A surface that mixes exposed hydrocarbon with acidic side chains and free backbone groups poses a difficult chemical problem: a partner must cover the nonpolar parts without leaving the polar ones buried and unsatisfied. The strands and loops of this site, on a C-type lectin domain-containing protein from Biomphalaria, form such a surface. All structures and binding effects described here were computed, and none was measured.

The target sequence was: MAMVKLLLRLAVLHPVSLFTSALEATKFDKCMHNPGFLFYVYESEVKCLQERIADSIYNVARSYCQDRNSQLATFKTDDERKVGGHLKSDHRWMFWIGLESENGKYVWIDDRKPVDIDLAFFDDDGTRDQTSNCGAFIAGLNVTVVMPCNLQLPCLCEMK

The starting design, a 77-residue minibinder, was: MNLRELLERFEAILEGVDYPESFRERFEEVKREINEAYEAGAPPEVFRALARRLLKLIKEFFLAIANGEWKPLPDRR

Predicted starting complex, target first:
Amino acid sequence: MAMVKLLLRLAVLHPVSLFTSALEATKFDKCMHNPGFLFYVYESEVKCLQERIADSIYNVARSYCQDRNSQLATFKTDDERKVGGHLKSDHRWMFWIGLESENGKYVWIDDRKPVDIDLAFFDDDGTRDQTSNCGAFIAGLNVTVVMPCNLQLPCLCEMK
Amino acid sequence: MNLRELLERFEAILEGVDYPESFRERFEEVKREINEAYEAGAPPEVFRALARRLLKLIKEFFLAIANGEWKPLPDRR
């Protein structure tokens, strides 16, 4: 009895349990049918991501993802940012993501909801001209920052 | 992620890059203050201020990398 209960609790934490959801299985299948995209998992969070190594300004990166039936990635929670921690950092650490200025605040491009300031570590000295700043993700640190939109960076595309 | 984990991850990245001594001095000061705040059991507003200071250094560093001003050390590649 006790060993069976322990095994059931370990199975809930095991990566295989993350693929028992019909929604996760469908998302995995869709992801694997798109060249250049990889499926990343952390706890219950999954993301289908492509790294574009070629550098560009933000608006070019955004258009690149859109042309591939995707969007610049979003990392709204700590667990989602930990998914991004599985990205390689041997070539580049910082990537454009789908975070943009709107009406004096930064919003995620998919739902237009404001970024959580405490989790994103946004500074309060660089936000006065927010239209010149765009969202970036630093792999390896798992943090979201804002950087000048004309900076040349690689990007992360995500299929939702 | 807590502030100590962020500090440790950033410090590991710094070991692989050639950056100016003046930046190192500012980083070591923030690192010392973070460690002192943990030892003293400082209140949340102190940690929030230290996190902002660390984030400013992180942004300065990665901007310098992206602009080609500071370069990774060859033996870490």

The binder presented its first and third helices to the site. Each candidate was made from the incumbent, the best design to that point, and compared with it. Below, residues numbered up to 77 are the binder's, and all higher numbers are the target's.

The first candidate, R52K/K59A, altered two residues of helix 3. R52 had no steady contact, whereas K59 formed a salt bridge with target D123 and lay against M147. Predicted target engagement was comparable to the incumbent's, and the starting design was retained. A59 met F122, while binder L55 left F121. The salt bridge therefore seemed dispensable, perhaps because exposed ion pairs gain little over hydration.

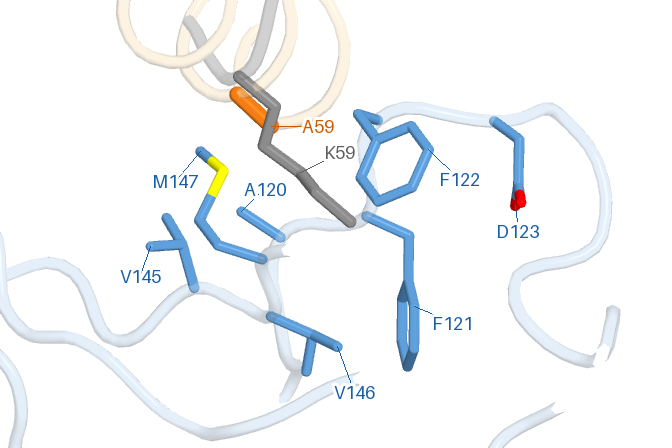
K59A near target F122, D123 and M147, with the old side chain gray, the new one orange and target residues blue. These views use one predicted model apiece and draw its polar contacts as dashes; the text counts only contacts that most of the models share.

In R9V/I13V/L55F/N67D, helix 1 gave up R9, which hydrogen-bonded to the target's G140 backbone and touched L141, and I13, which covered W93 and L141. L55 had rested on F121, and N67 had grazed L151. The binder was predicted to be far looser. F55 reached A120, V143 and V145, but V9 kept only L141, V13 scarcely reached it, and D67 made no steady contact. Thinner coverage by helix 1 may have contributed.

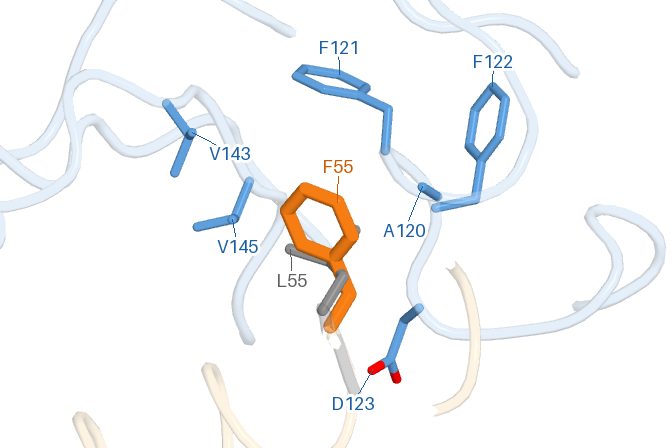
L55F among target A120, F121, V143 and V145.

L6N/K59Y replaced a helix 1 leucine lying on target L141, together with the salt-bridging lysine. Predicted binding worsened. Y59 met F122 and M147, but N6 only brushed L141 and V143, binder F62 lost L141, and the R9 hydrogen bond disappeared. A short amide was plausibly a poor cover for the exposed leucine.

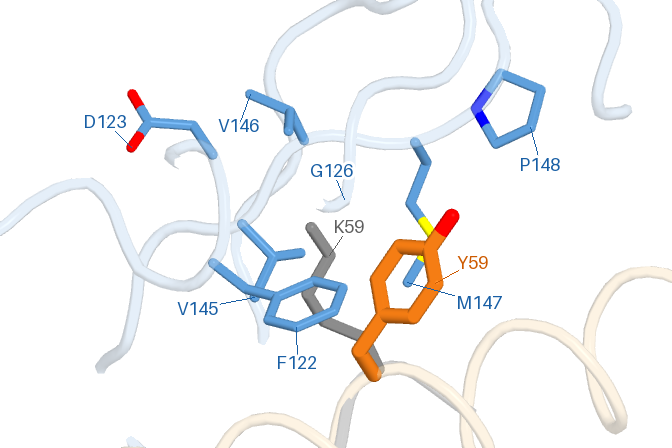
K59Y beside target F122, D123 and M147.

M1Q/G41N changed two loop residues. M1 touched target N142 and bonded to D78 through its backbone, while G41 had no steady contact. Modelled engagement was about the same, and the incumbent stood. Q1 retained only glancing contacts and binder L6 gained V143, suggesting that little depended on the terminal methionine.

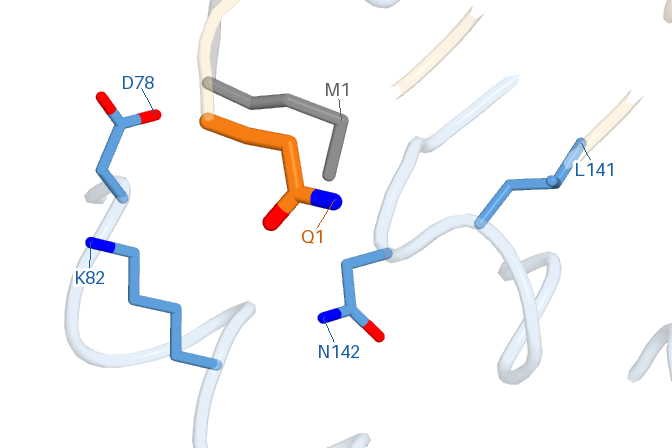
M1Q near target D78, L141 and N142.

R9Q/L55V shortened the arginine bonded to target G140 and the leucine on F121. The model indicated a looser binder. Q9 merely skimmed G140 and L141, and V55 did the same at L119 and F122, so both side chains may have lacked the necessary reach.

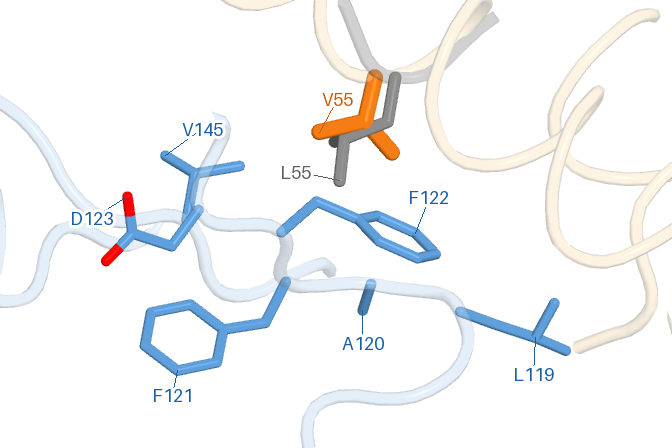
L55V near target L119, F121 and F122.

R9F/R77K exchanged the same arginine for an aromatic ring and altered the terminal R77, which had no steady contact. Predicted binding fell steeply. F9 hardly engaged target G140 or L141, K77 remained free, and binder F62 lost L141. Position 9 was the likelier cause, since phenylalanine offers no side-chain donor to a backbone carbonyl.

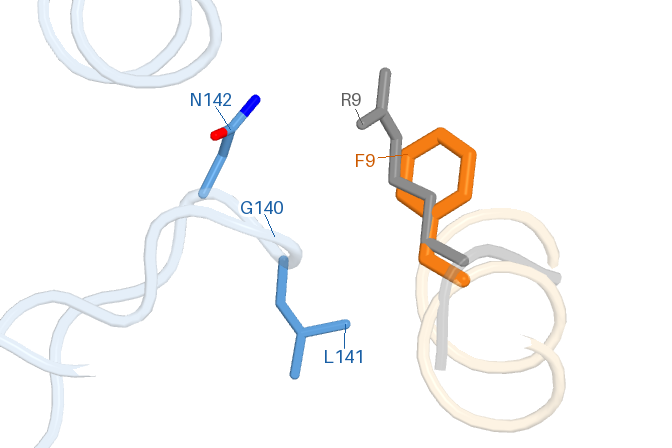
R9F beside target G140, L141 and N142.

F62A/I65L addressed helix 3, where F62 sat among target W93, M94, I138 and L141, and I65 grazed W93. Computed engagement was reduced. A62 retained only M94, and the closer contact of L65 with W93 apparently could not make up for vacating this hydrophobic cluster.

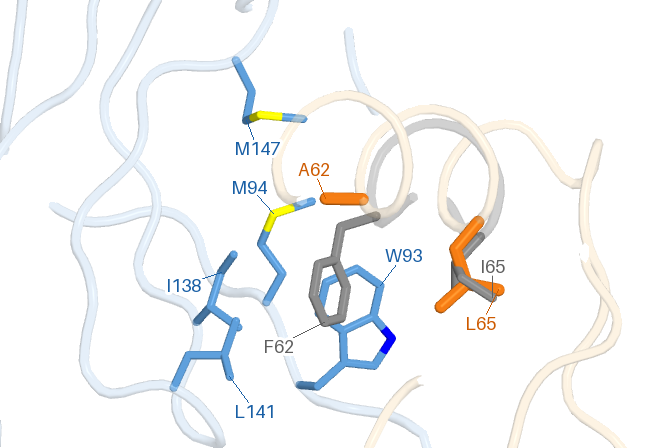
F62A and I65L against target W93, M94, I138 and L141.

R52K/F62T placed a small polar residue in that cluster and again changed the non-contacting R52. The binder was expected to be much looser, and no reliable complex was obtained. Because R52K had appeared in the neutral first candidate, loss of the ring was the more probable cause.

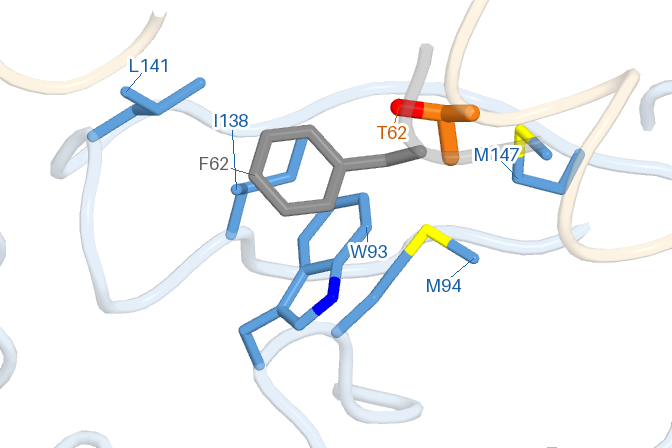
F62T with target W93, M94, I138 and L141.

R9A/K56E/F62L/R77I removed both the donor to target G140 and the phenylalanine ring; K56 had only brushed D125, and R77 was free. Predicted binding worsened greatly, and the model could not place the binder with confidence. The new glutamate might also have been repelled by the target's acidic loop, but these effects could not be separated.

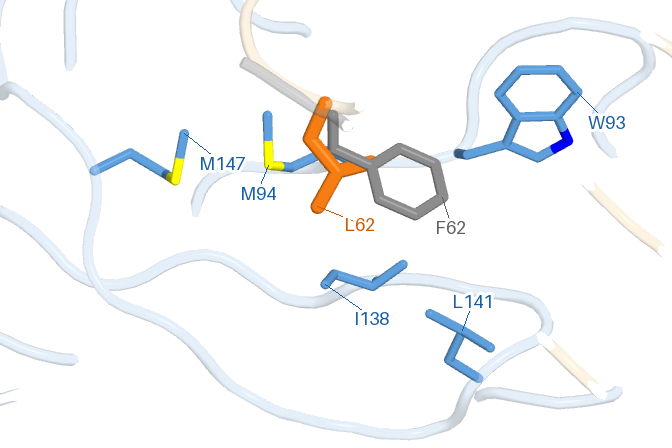
F62L with target W93, M94, I138 and L141.

In L6Y/A51Y/L63M/P72F, the outgoing L6 and L63 lay on target L141 and L151 respectively, A51 grazed F121, and the loop residue P72 had no steady partner. Modelled engagement declined. Y6 shifted to V143, M63 shifted to M147 and P148, F72 found W93, and Y51 found nothing lasting. With contacts traded rather than simply lost, the cause was unclear.

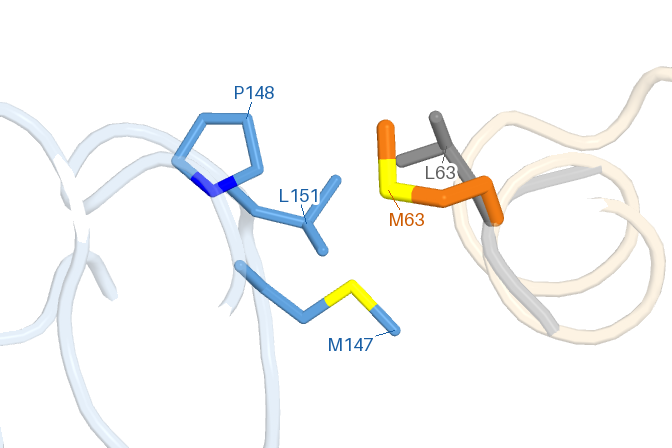
L63M beside target M147, P148 and L151.

F10M/I13R/L55I/R77H involved F10 on target L141, I13 on W93 and L141, L55 on F121, and the free R77. A looser binder was predicted. M10 and I55 kept their partners, while R13 retained W93 and bonded to the A139 backbone but left L141. The new bond may not have repaid the cost of bringing a charge to this nonpolar patch.

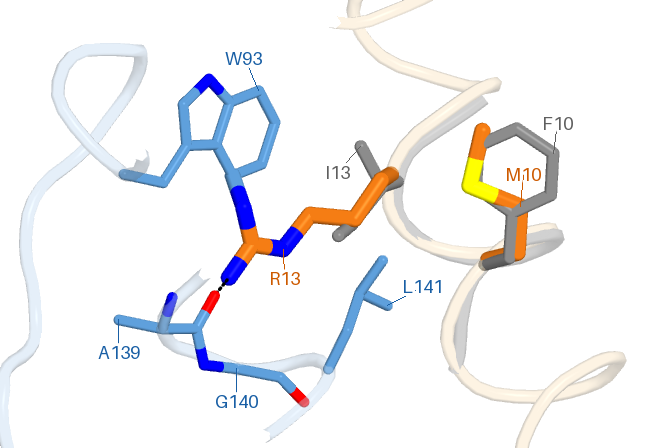
I13R and F10M near target W93, A139 and L141.

L6R/P72V replaced the leucine on target L141 and the unengaged loop proline. Predicted binding improved, and this candidate became the incumbent. R6 lay along F121, L141 and V143 and hydrogen-bonded to the backbone of L141 and N142, while V72 met W93 and R9 lost its bond to G140. Arginine probably combined nonpolar cover with backbone recognition in a way that asparagine and tyrosine had not, although V72 may have shared the credit.

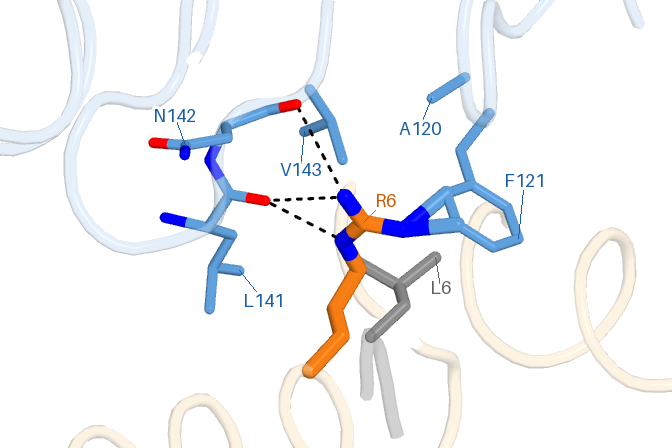
L6R among target F121, L141, N142 and V143.

A51Q/F62Y/L63R/I65R altered helix 3, where F62 filled its cluster, L63 now spanned target M147, P148 and L151, and A51 and I65 grazed F121 and W93. Computed engagement was comparable, so the incumbent was kept. Y62 preserved the ring's contacts and bonded to the R92 backbone, R63 gave up L151 but formed a salt bridge with D125, and R65 lay on W93. Tyrosine thus seemed acceptable at 62, though the added polar interactions brought no net gain.

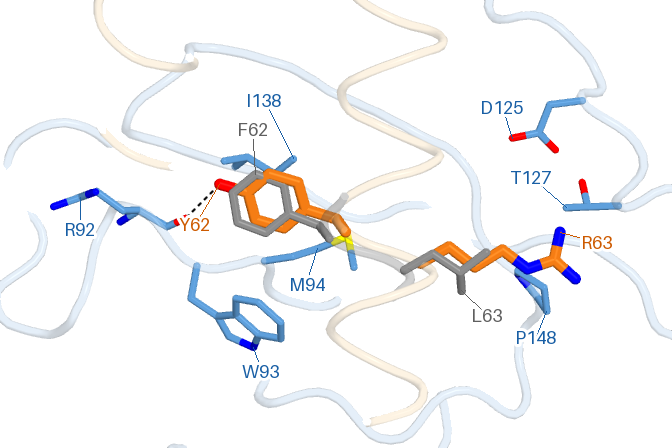
F62Y and L63R with target R92, W93, M94, D125 and P148.

L3N/F10Y/L63V/N67L changed the non-contacting L3, F10 on target L141, L63 on the patch around P148, and N67 at the edge of L151. The binder was predicted to be far looser and had no dependable placement. A buried hydroxyl at 10 or insufficient reach at 63 could have been responsible, but no structure supported either explanation.

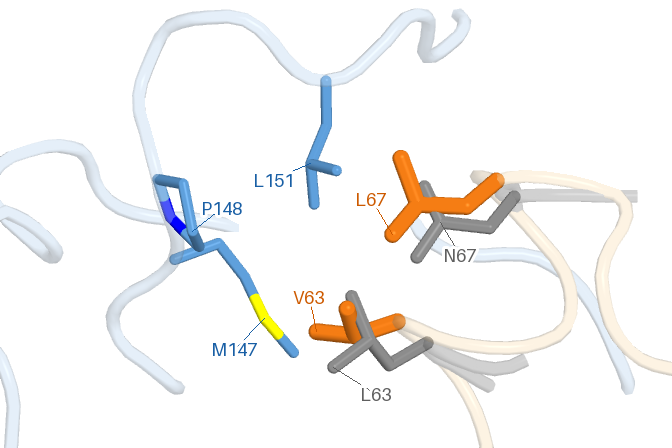
L63V and N67L near target M147, P148 and L151.

R6L/R52K/F62A/N67K withdrew the arginine bonded to the target's L141 and N142 backbone and the ring in the W93 cluster, along with the peripheral R52 and N67. Predicted binding deteriorated sharply. L6 touched F121 and L141 without hydrogen bonds, A62 again kept only M94, and binder I13 lost W93. Two anchors had apparently been weakened at once.

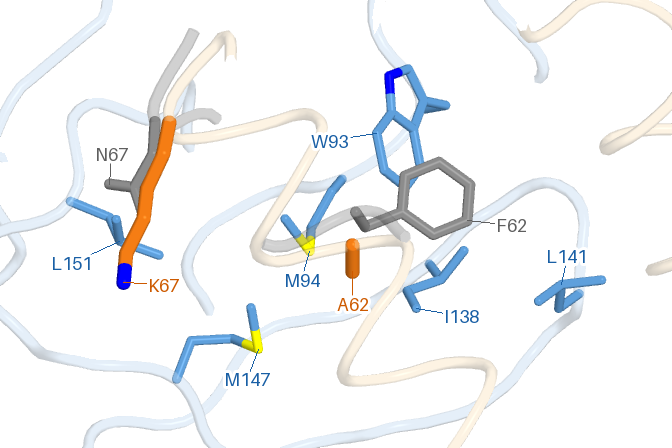
F62A and N67K with target W93, M94, L141 and L151.

In L7A/R52A/K59A/L63Y, neither L7 nor R52 had a steady contact. K59 engaged target D123, M147 and the V146 backbone, and L63 covered M147, P148 and L151. Modelled engagement improved, making this the incumbent. Y63 kept the leucine's partners and added F122, while A59 fitted against A120, F121 and F122. Binder K56 formed a salt bridge with D124, and R9 regained G140, although R6 and L55 left F121. Since K59A had earlier been part of a neutral candidate, the small residue and the new ring may have cooperated around F122.

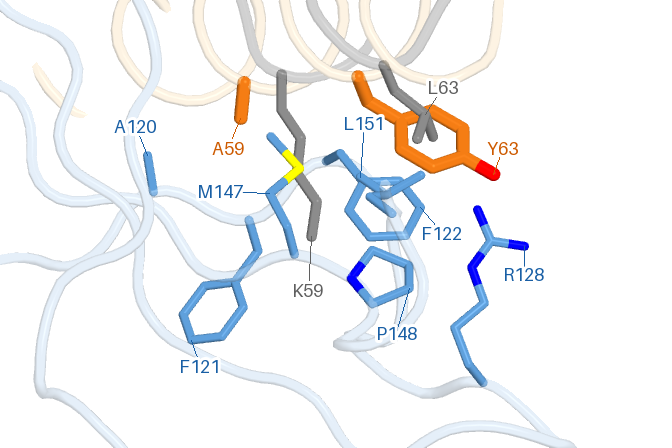
K59A and L63Y against target A120, F121, F122, M147, P148 and L151.

Y63D/L73S replaced that tyrosine, spread across target F122, M147, P148 and L151, and the free loop residue L73. A much looser binder was predicted. Neither new residue made steady contact, and the binder adopted a different pose, presumably because a short carboxylate could not cover a nonpolar patch bordered by aspartates.

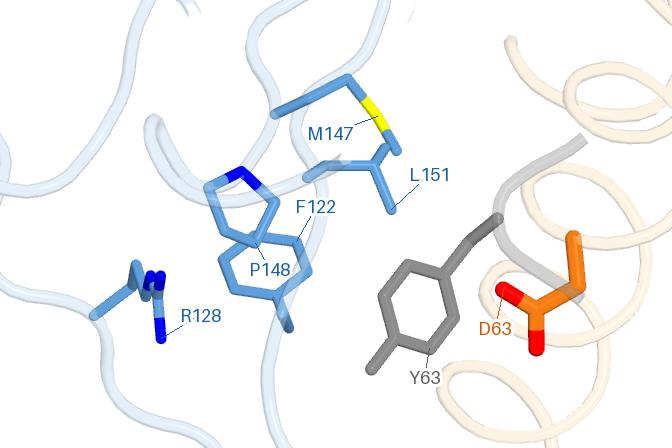
Y63D near target F122, M147, P148 and L151.

L55I/K56I/F62W/L73Q changed L55 on target V143, K56 at D123 and D124, F62 in its cluster, and the free L73. Predicted binding worsened severely, with no credible arrangement of the complex. Tryptophan may have been too bulky, but the simultaneous removal of the salt-bridging lysine prevented attribution.

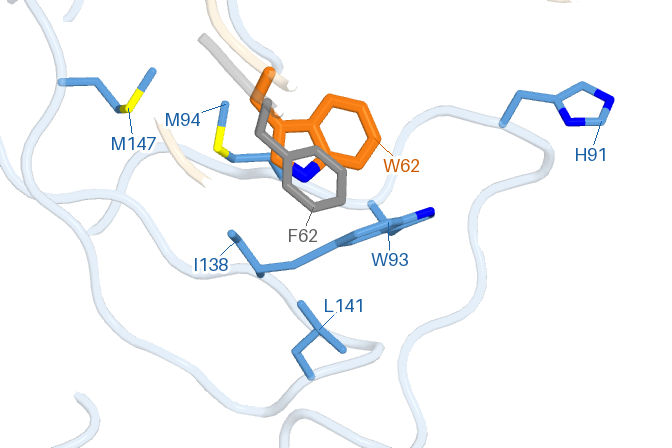
F62W with target H91, W93, M94, I138 and L141.

The best design overall was therefore the L7A/R52A/K59A/L63Y candidate, which also carried L6R/P72V. Its interface was modelled with confidence, and its predicted binding was far better than that of the starting design.

Its sequence was: MNLRERAERFEAILEGVDYPESFRERFEEVKREINEAYEAGAPPEVFRALAARLLKLIAEFFYAIANGEWKVLPDRR

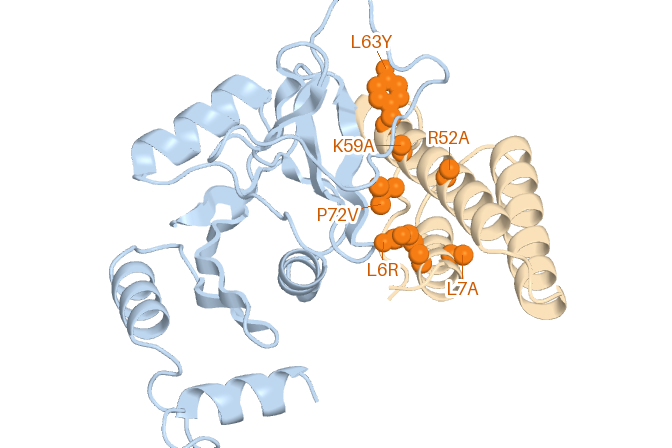
The final complex, with the target pale blue, the binder pale orange and side chains differing from the start as orange spheres.

Taken together, the predictions favored phenylalanine or tyrosine at binder position 62, against target W93, M94, I138 and L141, and tyrosine at 63 with alanine at 59, around F122 and the M147, P148 and L151 patch. They favored arginines at 6 and 9 to address the backbone from G140 to N142, with nonpolar F10, I13, L55 and I58 covering W93, L141 and V143. K56 complemented D124, whereas E60 left a like charge nearby whose removal was untested. Candidates fared poorly in the models when they carried a non-aromatic residue or tryptophan at 62, valine or aspartate at 63, or any tested replacement of R9. Because mutations always came in groups, these preferences remained inferences, but they pointed to well-fitted hydrophobic cover, edged by backbone hydrogen bonds, over the addition of salt bridges.